Target: phosphatidylethanolamine N-methyltransferase / phosphatidyl-N-methylethanolamine N-methyltransferase from Phyllobacteriaceae (possibly one domain of the protein).

Target sequence: MLELGPGTGVITKAILATGIAPEKLICVEFSPEFVGHLRANYPGVNIIQGDAFNLDDTLSDKRDTVFDSIISGVPLLNFPVHQRVAYIEDLLARLPAGRPVVQLTYGPKSPVPPGLGNYTVEHFDFILRNIPPTQLWIYRRAHAS

Starting binder, a 64-residue minibinder: MKKFSEMTLEEKMIYIRFGPNYYDDILEEVKEEMKKEGITDPEEIAEEVFVEVMAVFFEYYVGL

Folding the sequences together gives this model.
Amino acid sequence: MLELGPGTGVITKAILATGIAPEKLICVEFSPEFVGHLRANYPGVNIIQGDAFNLDDTLSDKRDTVFDSIISGVPLLNFPVHQRVAYIEDLLARLPAGRPVVQLTYGPKSPVPPGLGNYTVEHFDFILRNIPPTQLWIYRRAHAS
Amino acid sequence: MKKFSEMTLEEKMIYIRFGPNYYDDILEEVKEEMKKEGITDPEEIAEEVFVEVMAVFFEYYVGL
Repeated sequence: MLELGPGTGVITKAILATGIAPEKLICVEFSPEFVGHLRANYPGVNIIQGDAFNLDDTLSDKRDTVFDSIISGVPLLNFPVHQRVAYIEDLLARLPAGRPVVQLTYGPKSPVPPGLGNYTVEHFDFILRNIPPTQLWIYRRAHAS
Repeated sequence: MKKFSEMTLEEKMIYIRFGPNYYDDILEEVKEEMKKEGITDPEEIAEEVFVEVMAVFFEYYVGL
């Protein structure tokens, strides 16, 4: 299990609440302040400080790990669309076919639009009374390689 | 009416997707449980409701 951009770890807490063992979770976080917070609050979770847009370097000797799913809290709308497409395709390449990448946003805009790469997009809106509203975007590989 | 905490995973997911009062019901259950631990801060309670909803989603759709 890989989590990208956990920030303060609210989503990390939800992942662990499913019953996954902390040592089976790898988190990649860029901010040294958030890394310190995550390590203090989530003992046993594998916290790696690094760039989620450069996972080969960030994961290092774990770069060839095949994950069962990936959850991303990285604010993708701050980046050009071609970089967002490359980001999702890189993550999907680290999963078996049919396994999901889940991207979180707080706005209604699709973070990685359909039709620009080898993926399908499914949207879930968990907002109804959430403050702030939370949007989930599920990406899966469109074609088996 | 069955409490959210007593629902199966499938029942919870249907309730979150289609139930008109799912948030208010979960909020009441969380508020009562956290009150037993002396926690009444609305921000902490709201975070726990979010955590519980997201955990159901991750179990059901991600298979965690």

All structures and effects described here are computed, and none has been measured in an experiment.

## Step 1: Asn21→Gln, Asp24→Leu, Phe57→His, Tyr61→Phe

In terms of binding, this set of mutations was predicted to be a step backward from the starting design, which remained the best design so far. On binder helix 2, Asp24 had formed a salt bridge with the target's Arg129; Leu24 made no contact. On helix 3, Phe57 had touched the target's Phe124, Phe126 and Leu136, and His57 lost Phe124. Phe61 kept Tyr61's contacts with target Phe124 and Ile138, while loop residue 21 touched nothing in either form. A polar ring at 57 probably suited these nonpolar neighbors less well, though the lost salt bridge may also have counted.

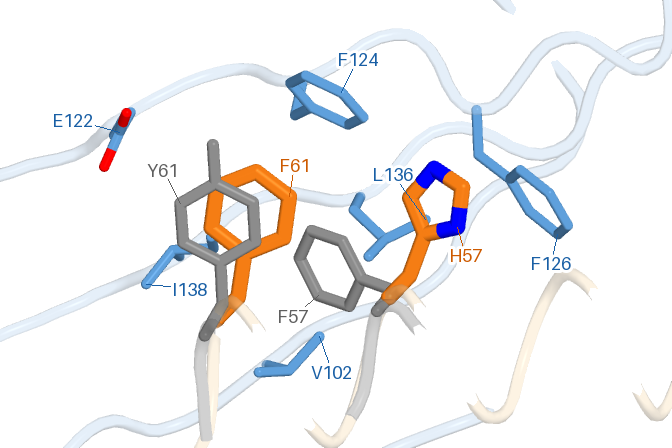
Binder mutations Tyr61→Phe and Phe57→His near target residues Phe124, Phe126, Leu136 and Ile138, with the old side chains in gray, the new ones in orange and the target's residues in blue. Dashes in these pictures mark polar contacts in a single prediction; the description keeps to bonds found in a majority of the models.

## Step 2: Tyr23→His, Phe50→Leu, Met54→Gln, Leu64→Arg

Predicted binding deteriorated sharply versus the best design so far, and none of the four mutations was kept. In the parent, helix 3 residue Phe50 met the target's Val10, Ile11, Asn130 and Thr134, and Met54 met its Ile11, Phe126 and Leu136. Tyr23 lay against target Arg129, and the C-terminal Leu64 against target Met1 and Thr18. The mutant complex was not modelled reliably enough to read new contacts. One plausible contributor is Gln54, a polar side chain placed among nonpolar target residues.

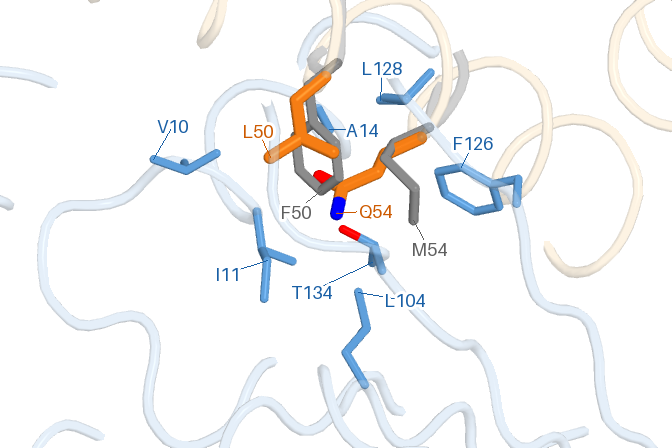
Binder mutations Phe50→Leu and Met54→Gln near target residues Val10, Ile11, Phe126 and Thr134.

## Step 3: Gly19→Asp, Asn21→Asp, Ala46→Leu, Glu59→Lys

With these four mutations included, the binder was predicted to track the best design so far closely, and they were not carried forward. Loop residues 19 and 21 made no contact with the target before or after. On helix 3, Leu46 only grazed the target's Ile131, which Ala46 had not reached. Lys59 kept Glu59's contact with target Thr18. Because threonine is uncharged, reversing the charge opposite it probably mattered little.

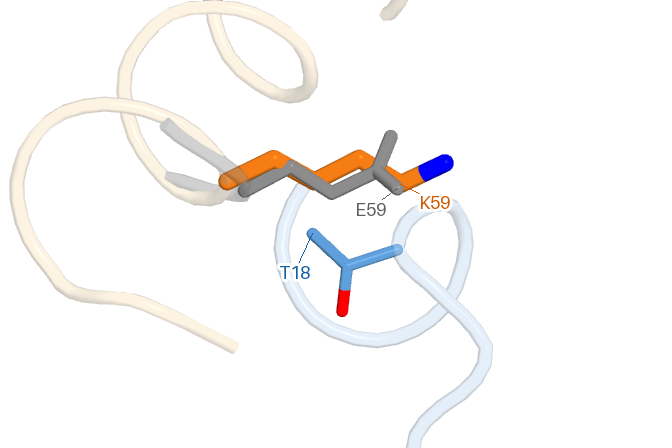
Binder mutation Glu59→Lys near target residue Thr18.

## Step 4: Ile16→Phe, Phe57→Ala

We would call this pair neutral for predicted binding to the target, and the best design so far stayed as it was. On helix 1, Ile16 had touched the target's Phe126; Phe16 touched Phe124 too and gained a backbone-to-backbone hydrogen bond with target Ile127. Ala57 kept only Phe126 of Phe57's three contacts. Elsewhere, Tyr61 gained a hydrogen bond to target Glu122 and a contact with Leu136, while Met54 lost Leu136. The larger ring at 16 may have offset the smaller side chain at 57.

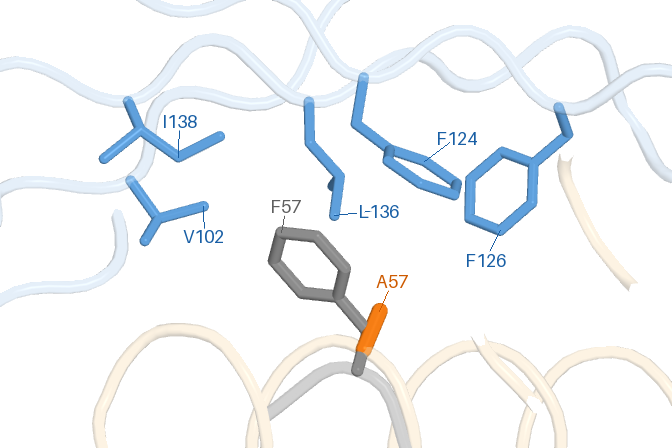
Binder mutation Phe57→Ala near target residues Phe124, Phe126 and Leu136.

## Step 5: Arg17→Lys, Tyr23→Leu, Phe50→His, Glu59→Val

Binding verdict for these four mutations: predicted to be worse than the best design so far, which was retained. Lys17 lost Arg17's contact with the target's Phe124, and Leu23 exchanged target Arg129 for Leu128. His50 gained a hydrogen bond to target Thr134 and contacts with Leu128 and Ile131, but gave up Val10, Ile11 and Asn130. Val59 still touched target Thr18. The polar histidine was probably a poorer partner than phenylalanine for this largely nonpolar patch, although the step does not isolate it.

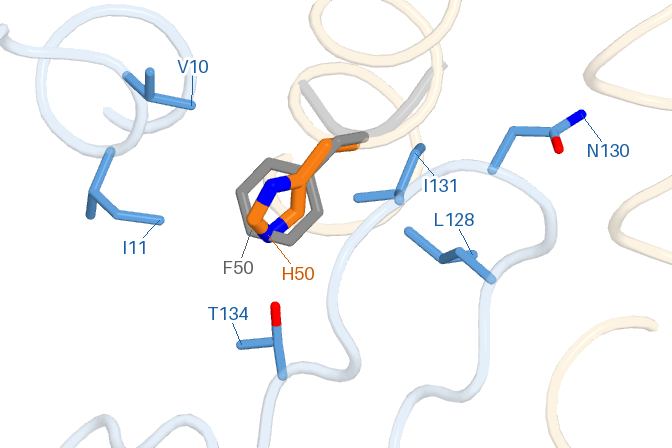
Binder mutation Phe50→His near target residues Val10, Ile11, Leu128, Ile131 and Thr134.

## Step 6: Ala55→Tyr, Leu64→Trp

There was reason to expect that this pair made binding to the target much weaker, so the best design so far did not change. Ala55, on helix 3, had only brushed the target's Ala14, Ala17 and Thr18; Tyr55 pressed more firmly on Ala17 and Thr18. Trp64 lost Leu64's contacts with target Met1 and Thr18. Phe57 gained target Val102, and Tyr22 lost Leu128. The added bulk may have been hard to accommodate at one or both sites, but the contacts alone do not explain so large a drop.

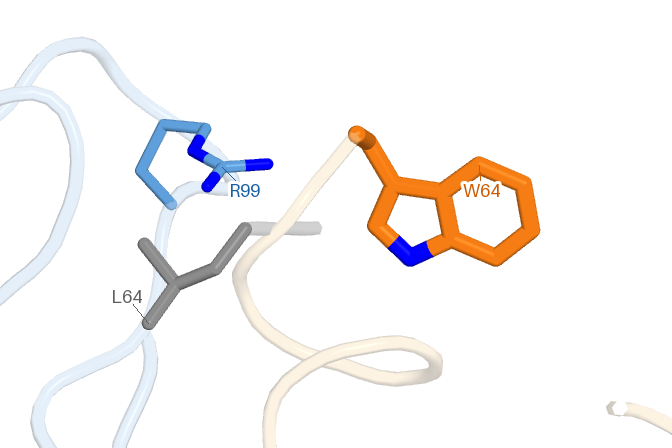
Binder mutation Leu64→Trp near target residue Arg99, with the old binder laid onto the new pose.

## Step 7: Asn21→Glu, Glu47→Trp

In terms of binding, this pair was predicted to be a step backward from the best design so far, and it was not kept. Residue 21 again made no contact with the target. Trp47, on helix 3, kept Glu47's contact with target Val10 and added Ile131, which the binder's Ala46 and Phe50 also reached. The contacts therefore grew while predicted binding fell, and they offer no explanation for the loss.

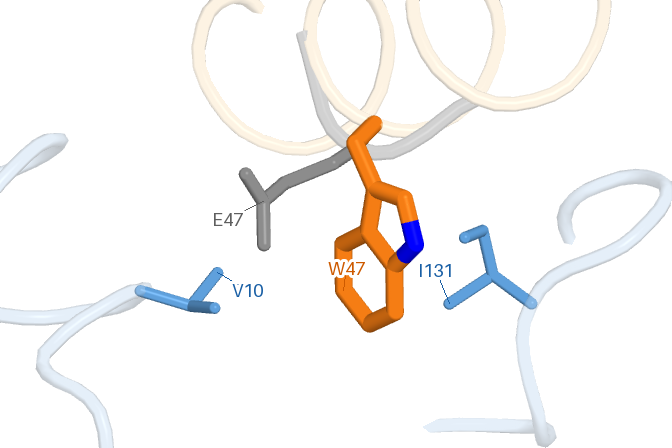
Binder mutation Glu47→Trp near target residues Val10 and Ile131.

## Step 8: Val51→Ile, Tyr61→Arg

Predicted binding deteriorated versus the best design so far, and both mutations were dropped. Ile51 kept Val51's contacts with the target's Lys13 and Ala14 and added Val10. Near the end of helix 3, Tyr61 had touched target Phe124 and Ile138. Arg61 formed a salt bridge with target Glu122 and kept Phe124, but lost Ile138. A charged side chain probably suited this partly nonpolar site poorly, even with an acidic partner nearby.

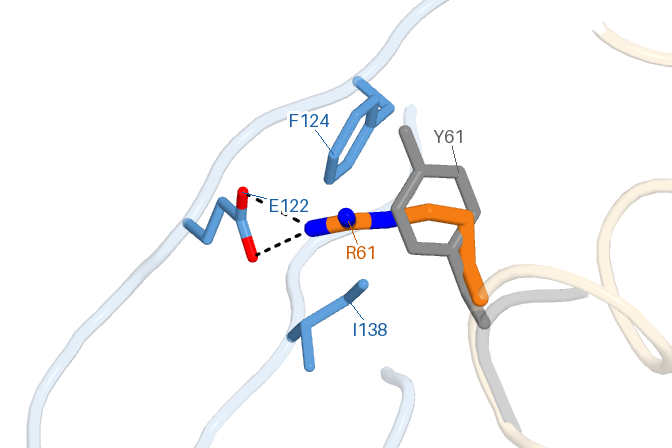
Binder mutation Tyr61→Arg near target residues Glu122, Phe124 and Ile138.

## Step 9: Arg17→Ala, Val62→Tyr

With this pair included, the binder was predicted to underperform the best design so far by a wide margin, and the parent was retained. Arg17, on helix 1, had rested against the target's Phe124, a contact that the short alanine would be expected to lose. Val62, near the end of helix 3, had offered a backbone hydrogen bond to target Arg99. The mutant complex was not modelled with confidence, so its contacts cannot say which change did the damage.

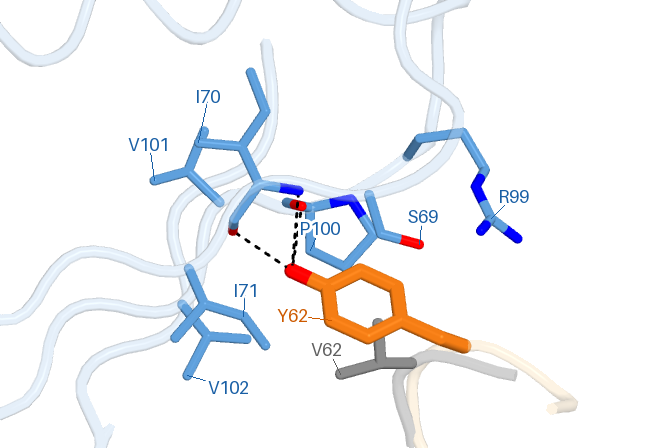
Binder mutation Val62→Tyr near target residues Ser69, Ile71, Arg99, Pro100 and Val102.

## Step 10: Arg17→Lys, Tyr22→Ala, Glu48→Gln, Val62→Phe

We would call this set a winner for predicted binding to the target; all four mutations were carried forward in a new best design so far. Phe62 kept the backbone hydrogen bond to target Arg99 and added contacts with Met1, Ser69, Ile71, Pro100 and Val102. Lys17 still touched target Phe124, Ala22 only skimmed Leu128, and Gln48 replaced a salt bridge to Lys13 with a hydrogen bond. Phe50 gained target Ile131, Val53 gained Leu128 and Tyr61 a hydrogen bond to Glu122, while Met54 lost Leu136. The large nonpolar ring at 62 is a likely contributor, but the step does not isolate it.

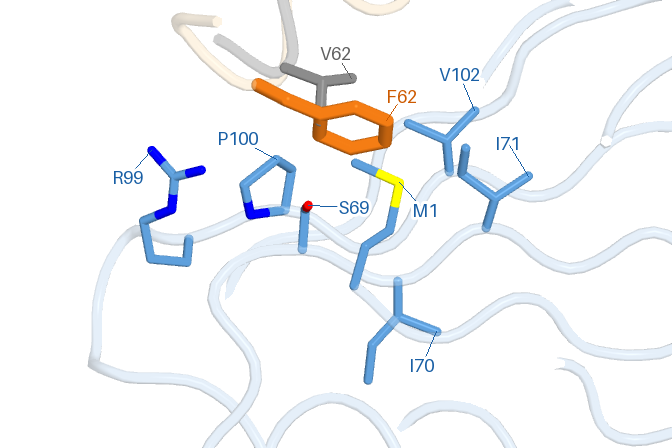
Binder mutation Val62→Phe near target residues Met1, Ser69, Ile71, Arg99, Pro100 and Val102.

## Step 11: Ala22→Pro, Val51→Ile, Phe58→Tyr, Phe62→Leu

Binding verdict for these four mutations: predicted to be far worse than the best design so far, which was kept. Phe58, at the center of helix 3's contact face, had touched the target's Ile11, Ala14, Ile15 and Ile71, and Phe62 had held the contacts gained in step 10. No reliable arrangement was predicted for the mutant, so the replacements' contacts are unknown. Tyr58 would bring a polar hydroxyl to a nonpolar pocket, one possible reason among several.

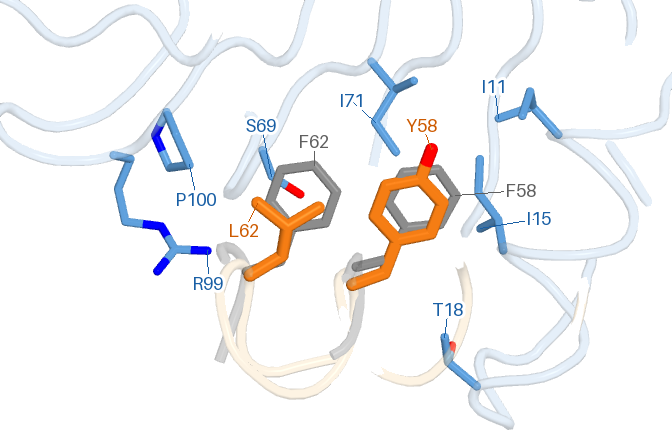
Binder mutations Phe62→Leu and Phe58→Tyr near target residues Ile11, Ile15, Ser69, Ile71, Arg99 and Pro100.

## Step 12: Lys17→Ala, Ala22→Pro, Ala55→Leu, Phe62→Met

There was reason to expect that these mutations made binding to the target much weaker, and the best design so far stood. Lys17 had touched target Phe124, Ala22 and Ala55 had made only marginal contacts, and Phe62 had filled the site around target Met1, Ile71 and Val102. Again the mutant complex could not be modelled confidently. Proline tends to disrupt helices, so Pro22 within helix 2 may have contributed here, as it may have in step 11.

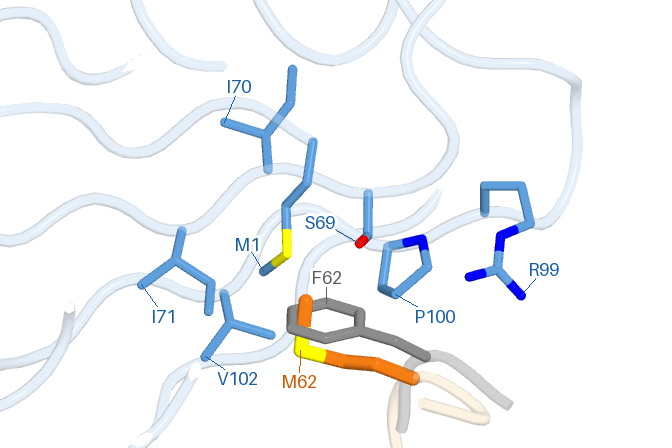
Binder mutation Phe62→Met near target residues Met1, Ser69, Ile71, Arg99, Pro100 and Val102.

## Step 13: Ile16→Leu, Tyr61→Ile

In terms of binding, this pair was predicted to be an improvement over the best design so far, and both mutations were carried forward. Ile16 had merely skimmed the target's Ile127 and Leu128, whereas Leu16 settled against Phe126. Ile61 gave up Tyr61's hydrogen bond to target Glu122, kept Phe124 and Ile138, and gained Val102. Tyr60 gained target Phe124; Lys17 lost it, Glu47 lost a salt bridge to Lys13, and Met54 lost Ile11. A fully nonpolar side chain at 61 probably suited its mostly nonpolar neighbors, but the two mutations were not tested apart.

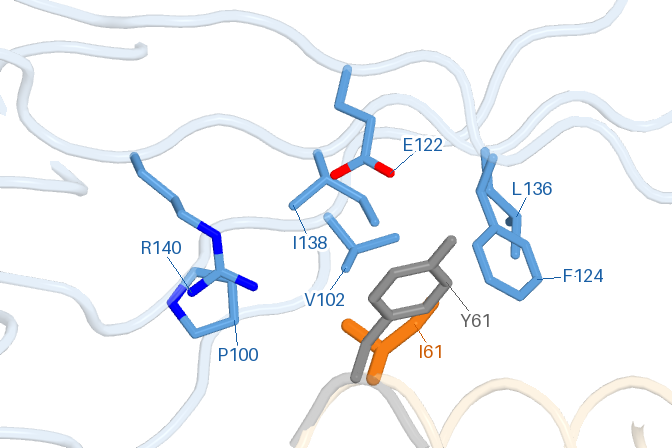
Binder mutation Tyr61→Ile near target residues Val102, Glu122, Phe124 and Ile138.

## Step 14: Met13→Ile, Val53→Ile

Predicted binding held steady versus the best design so far, and neither mutation was adopted. On helix 1, Met13 had touched the target's Phe124, while Ile13 touched Phe126 instead. On helix 3, Ile53 kept Val53's contact with target Leu128 and added Ile131. Both changes swapped one nonpolar side chain for another, which probably explains the small effect.

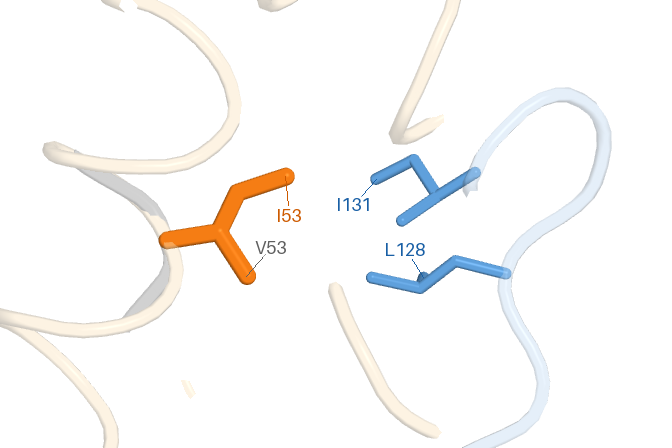
Binder mutation Val53→Ile near target residues Leu128 and Ile131.

## Step 15: Tyr23→Gln, Asp24→Tyr, Ala55→Tyr, Phe57→Leu

With these four mutations included, the binder was predicted to fall far behind the best design so far, which was retained. Tyr23 had touched the target's Asn130 and Ile131; Gln23 touched Leu128 and Arg129 and hydrogen-bonded to the backbone of Arg129. Residue 24 made no contact in either form. Tyr55 added target Ala14 to Ala17, and Leu57 kept all of Phe57's contacts. Met54 gained target Ile11 and Phe126, but Leu16 lost Phe126, and Tyr60 and Ile61 both lost Phe124. The bulk of Tyr55 may have forced this shift, as the same mutation was also present in step 6.

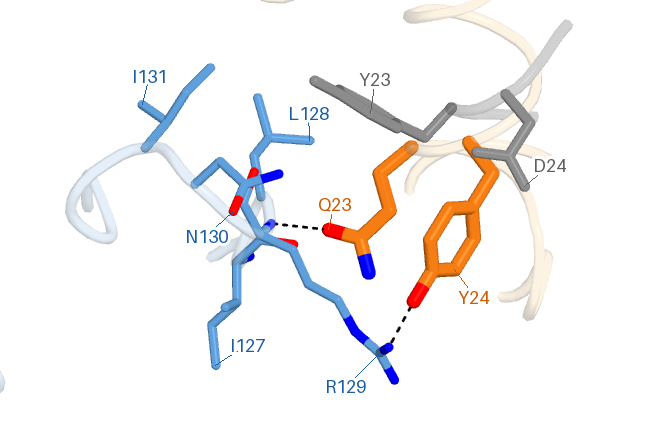
Binder mutations Tyr23→Gln and Asp24→Tyr near target residues Leu128, Arg129, Asn130 and Ile131.

## Step 16: Lys12→Gln, Val53→Ile

We would call this pair neutral for predicted binding to the target, and the best design so far was unchanged. Residue 12, on helix 1, made no contact with the target as lysine or as glutamine. Ile53 kept Val53's contact with target Leu128. The two side chains at 53 are both nonpolar and similar in size, in keeping with the flat result here and in step 14.

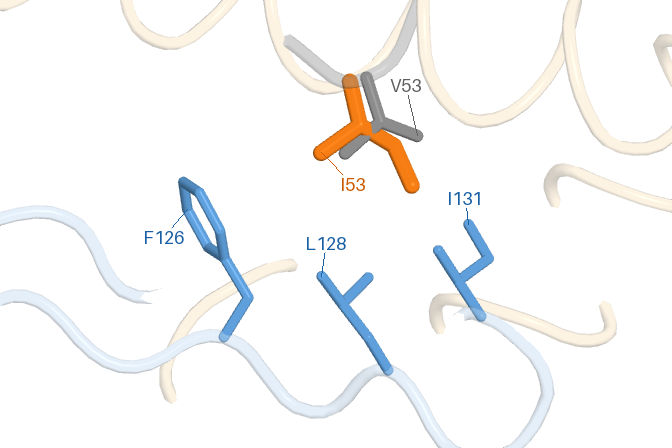
Binder mutation Val53→Ile near target residues Phe126, Leu128 and Ile131.

## Step 17: Asp24→His, Glu47→Gln

Binding verdict for this pair: predicted to be steady, with no change to the best design so far. Residue 24 did not contact the target in either form. Gln47 kept Glu47's contact with target Val10, and the binder's Ala55 gained Ala14. Valine is uncharged, so removing the charge opposite it probably cost little.

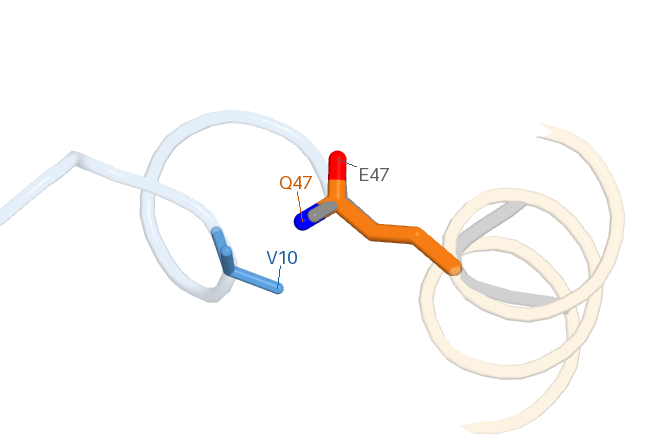
Binder mutation Glu47→Gln near target residue Val10.

## Step 18: Phe50→Leu, Val51→Trp, Met54→Tyr, Glu59→Leu

There was reason to expect that these four mutations made binding to the target much weaker, and none was kept. Phe50 had touched the target's Val10, Ile11, Ile131 and Thr134; Leu50 only grazed Ile131. Trp51 kept Lys13 but lost Ala14. Tyr54 added target Ile11 to Leu136, and Leu59 met Thr18 more firmly than Glu59 had. Glu47 lost target Val10, and Gln48 lost its hydrogen bond to Lys13. The smaller side chain at 50 probably left part of its site unfilled, though Trp51 may also have disturbed the helix's position.

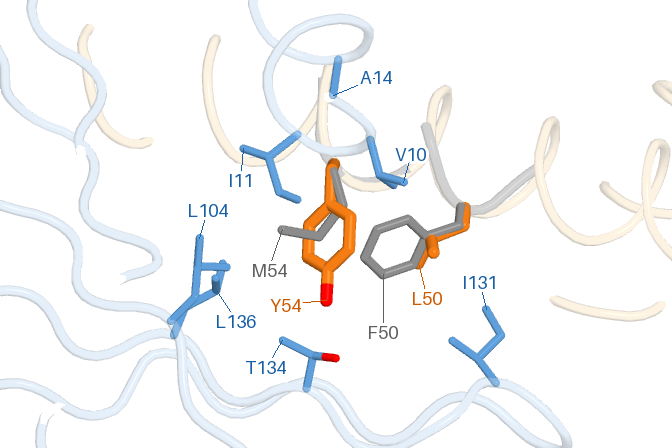
Binder mutations Phe50→Leu and Met54→Tyr near target residues Val10, Ile11, Ile131, Thr134 and Leu136.

## Step 19: Phe58→His, Ile61→Leu

In terms of binding, this pair was predicted to be a large step backward from the best design so far, and it was not adopted. Phe58 had touched the target's Ile11, Ala14, Ile15 and Ile71, and Ile61 its Val102, Phe124 and Ile138. The mutant complex was not modelled confidently, so no new contacts can be described. Histidine is more polar than phenylalanine and probably suited the nonpolar pocket at 58 poorly; the part played by Leu61 is unclear.

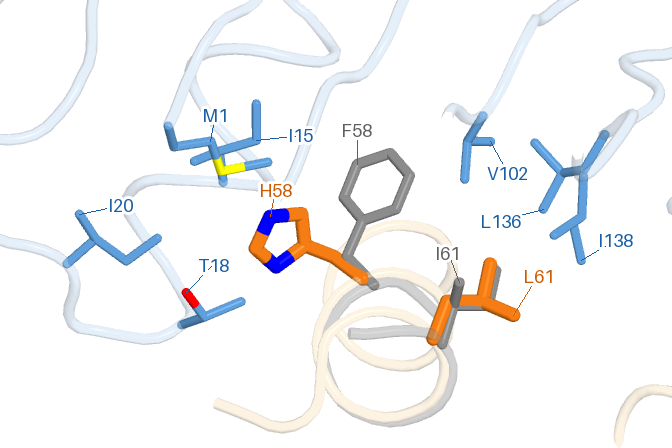
Binder mutations Phe58→His and Ile61→Leu near target residues Ile15, Val102, Leu136 and Ile138.

## Final design

The overall best was the design from step 13, predicted to bind far better than the start. It carried Ile16→Leu, Arg17→Lys, Tyr22→Ala, Glu48→Gln, Tyr61→Ile and Val62→Phe.

Final binder sequence: MKKFSEMTLEEKMIYLKFGPNAYDDILEEVKEEMKKEGITDPEEIAEQVFVEVMAVFFEYIFGL

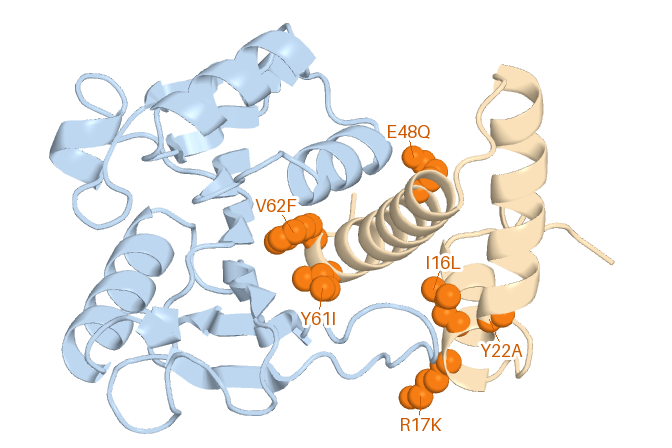
The whole final complex, with the target in pale blue, the binder in pale orange and the side chains that differ from the start shown as orange spheres.

## What this target wants from a binder

The predictions favor a binder whose helix 3 presents a nonpolar, largely aromatic face. Phenylalanine was the favored residue at 50, against target Val10, Ile11, Ile131 and Thr134; at 58, against Ile11, Ala14, Ile15 and Ile71; and at 62, against Met1, Ile71, Pro100 and Val102. Every set that replaced one of these rings in the best design so far was predicted to lose binding, but always alongside other mutations. Phe57 looked less strict: alanine was tolerated together with Ile16→Phe, while sets containing histidine or leucine there did worse.

Position 61 appeared to favor isoleucine, near target Val102, Phe124 and Ile138, and arginine there accompanied a loss. Leucine at 16 was part of an improvement and touched target Phe126. Position 54 seemed best left as methionine. Gln48 supplied a hydrogen bond to target Lys13 in the final model.

Position 55 faces target Ala17 and probably needs a small side chain, since each set with tyrosine or leucine there fell sharply. Proline at 22 is also best avoided, with the same caution about combined mutations. Positions 12, 24, 53 and 59 tolerated at least one substitution with little predicted change, as did 47, where glutamine was neutral but a set with tryptophan was worse. A larger contact area was no guarantee of better predicted binding, as steps 7 and 15 showed.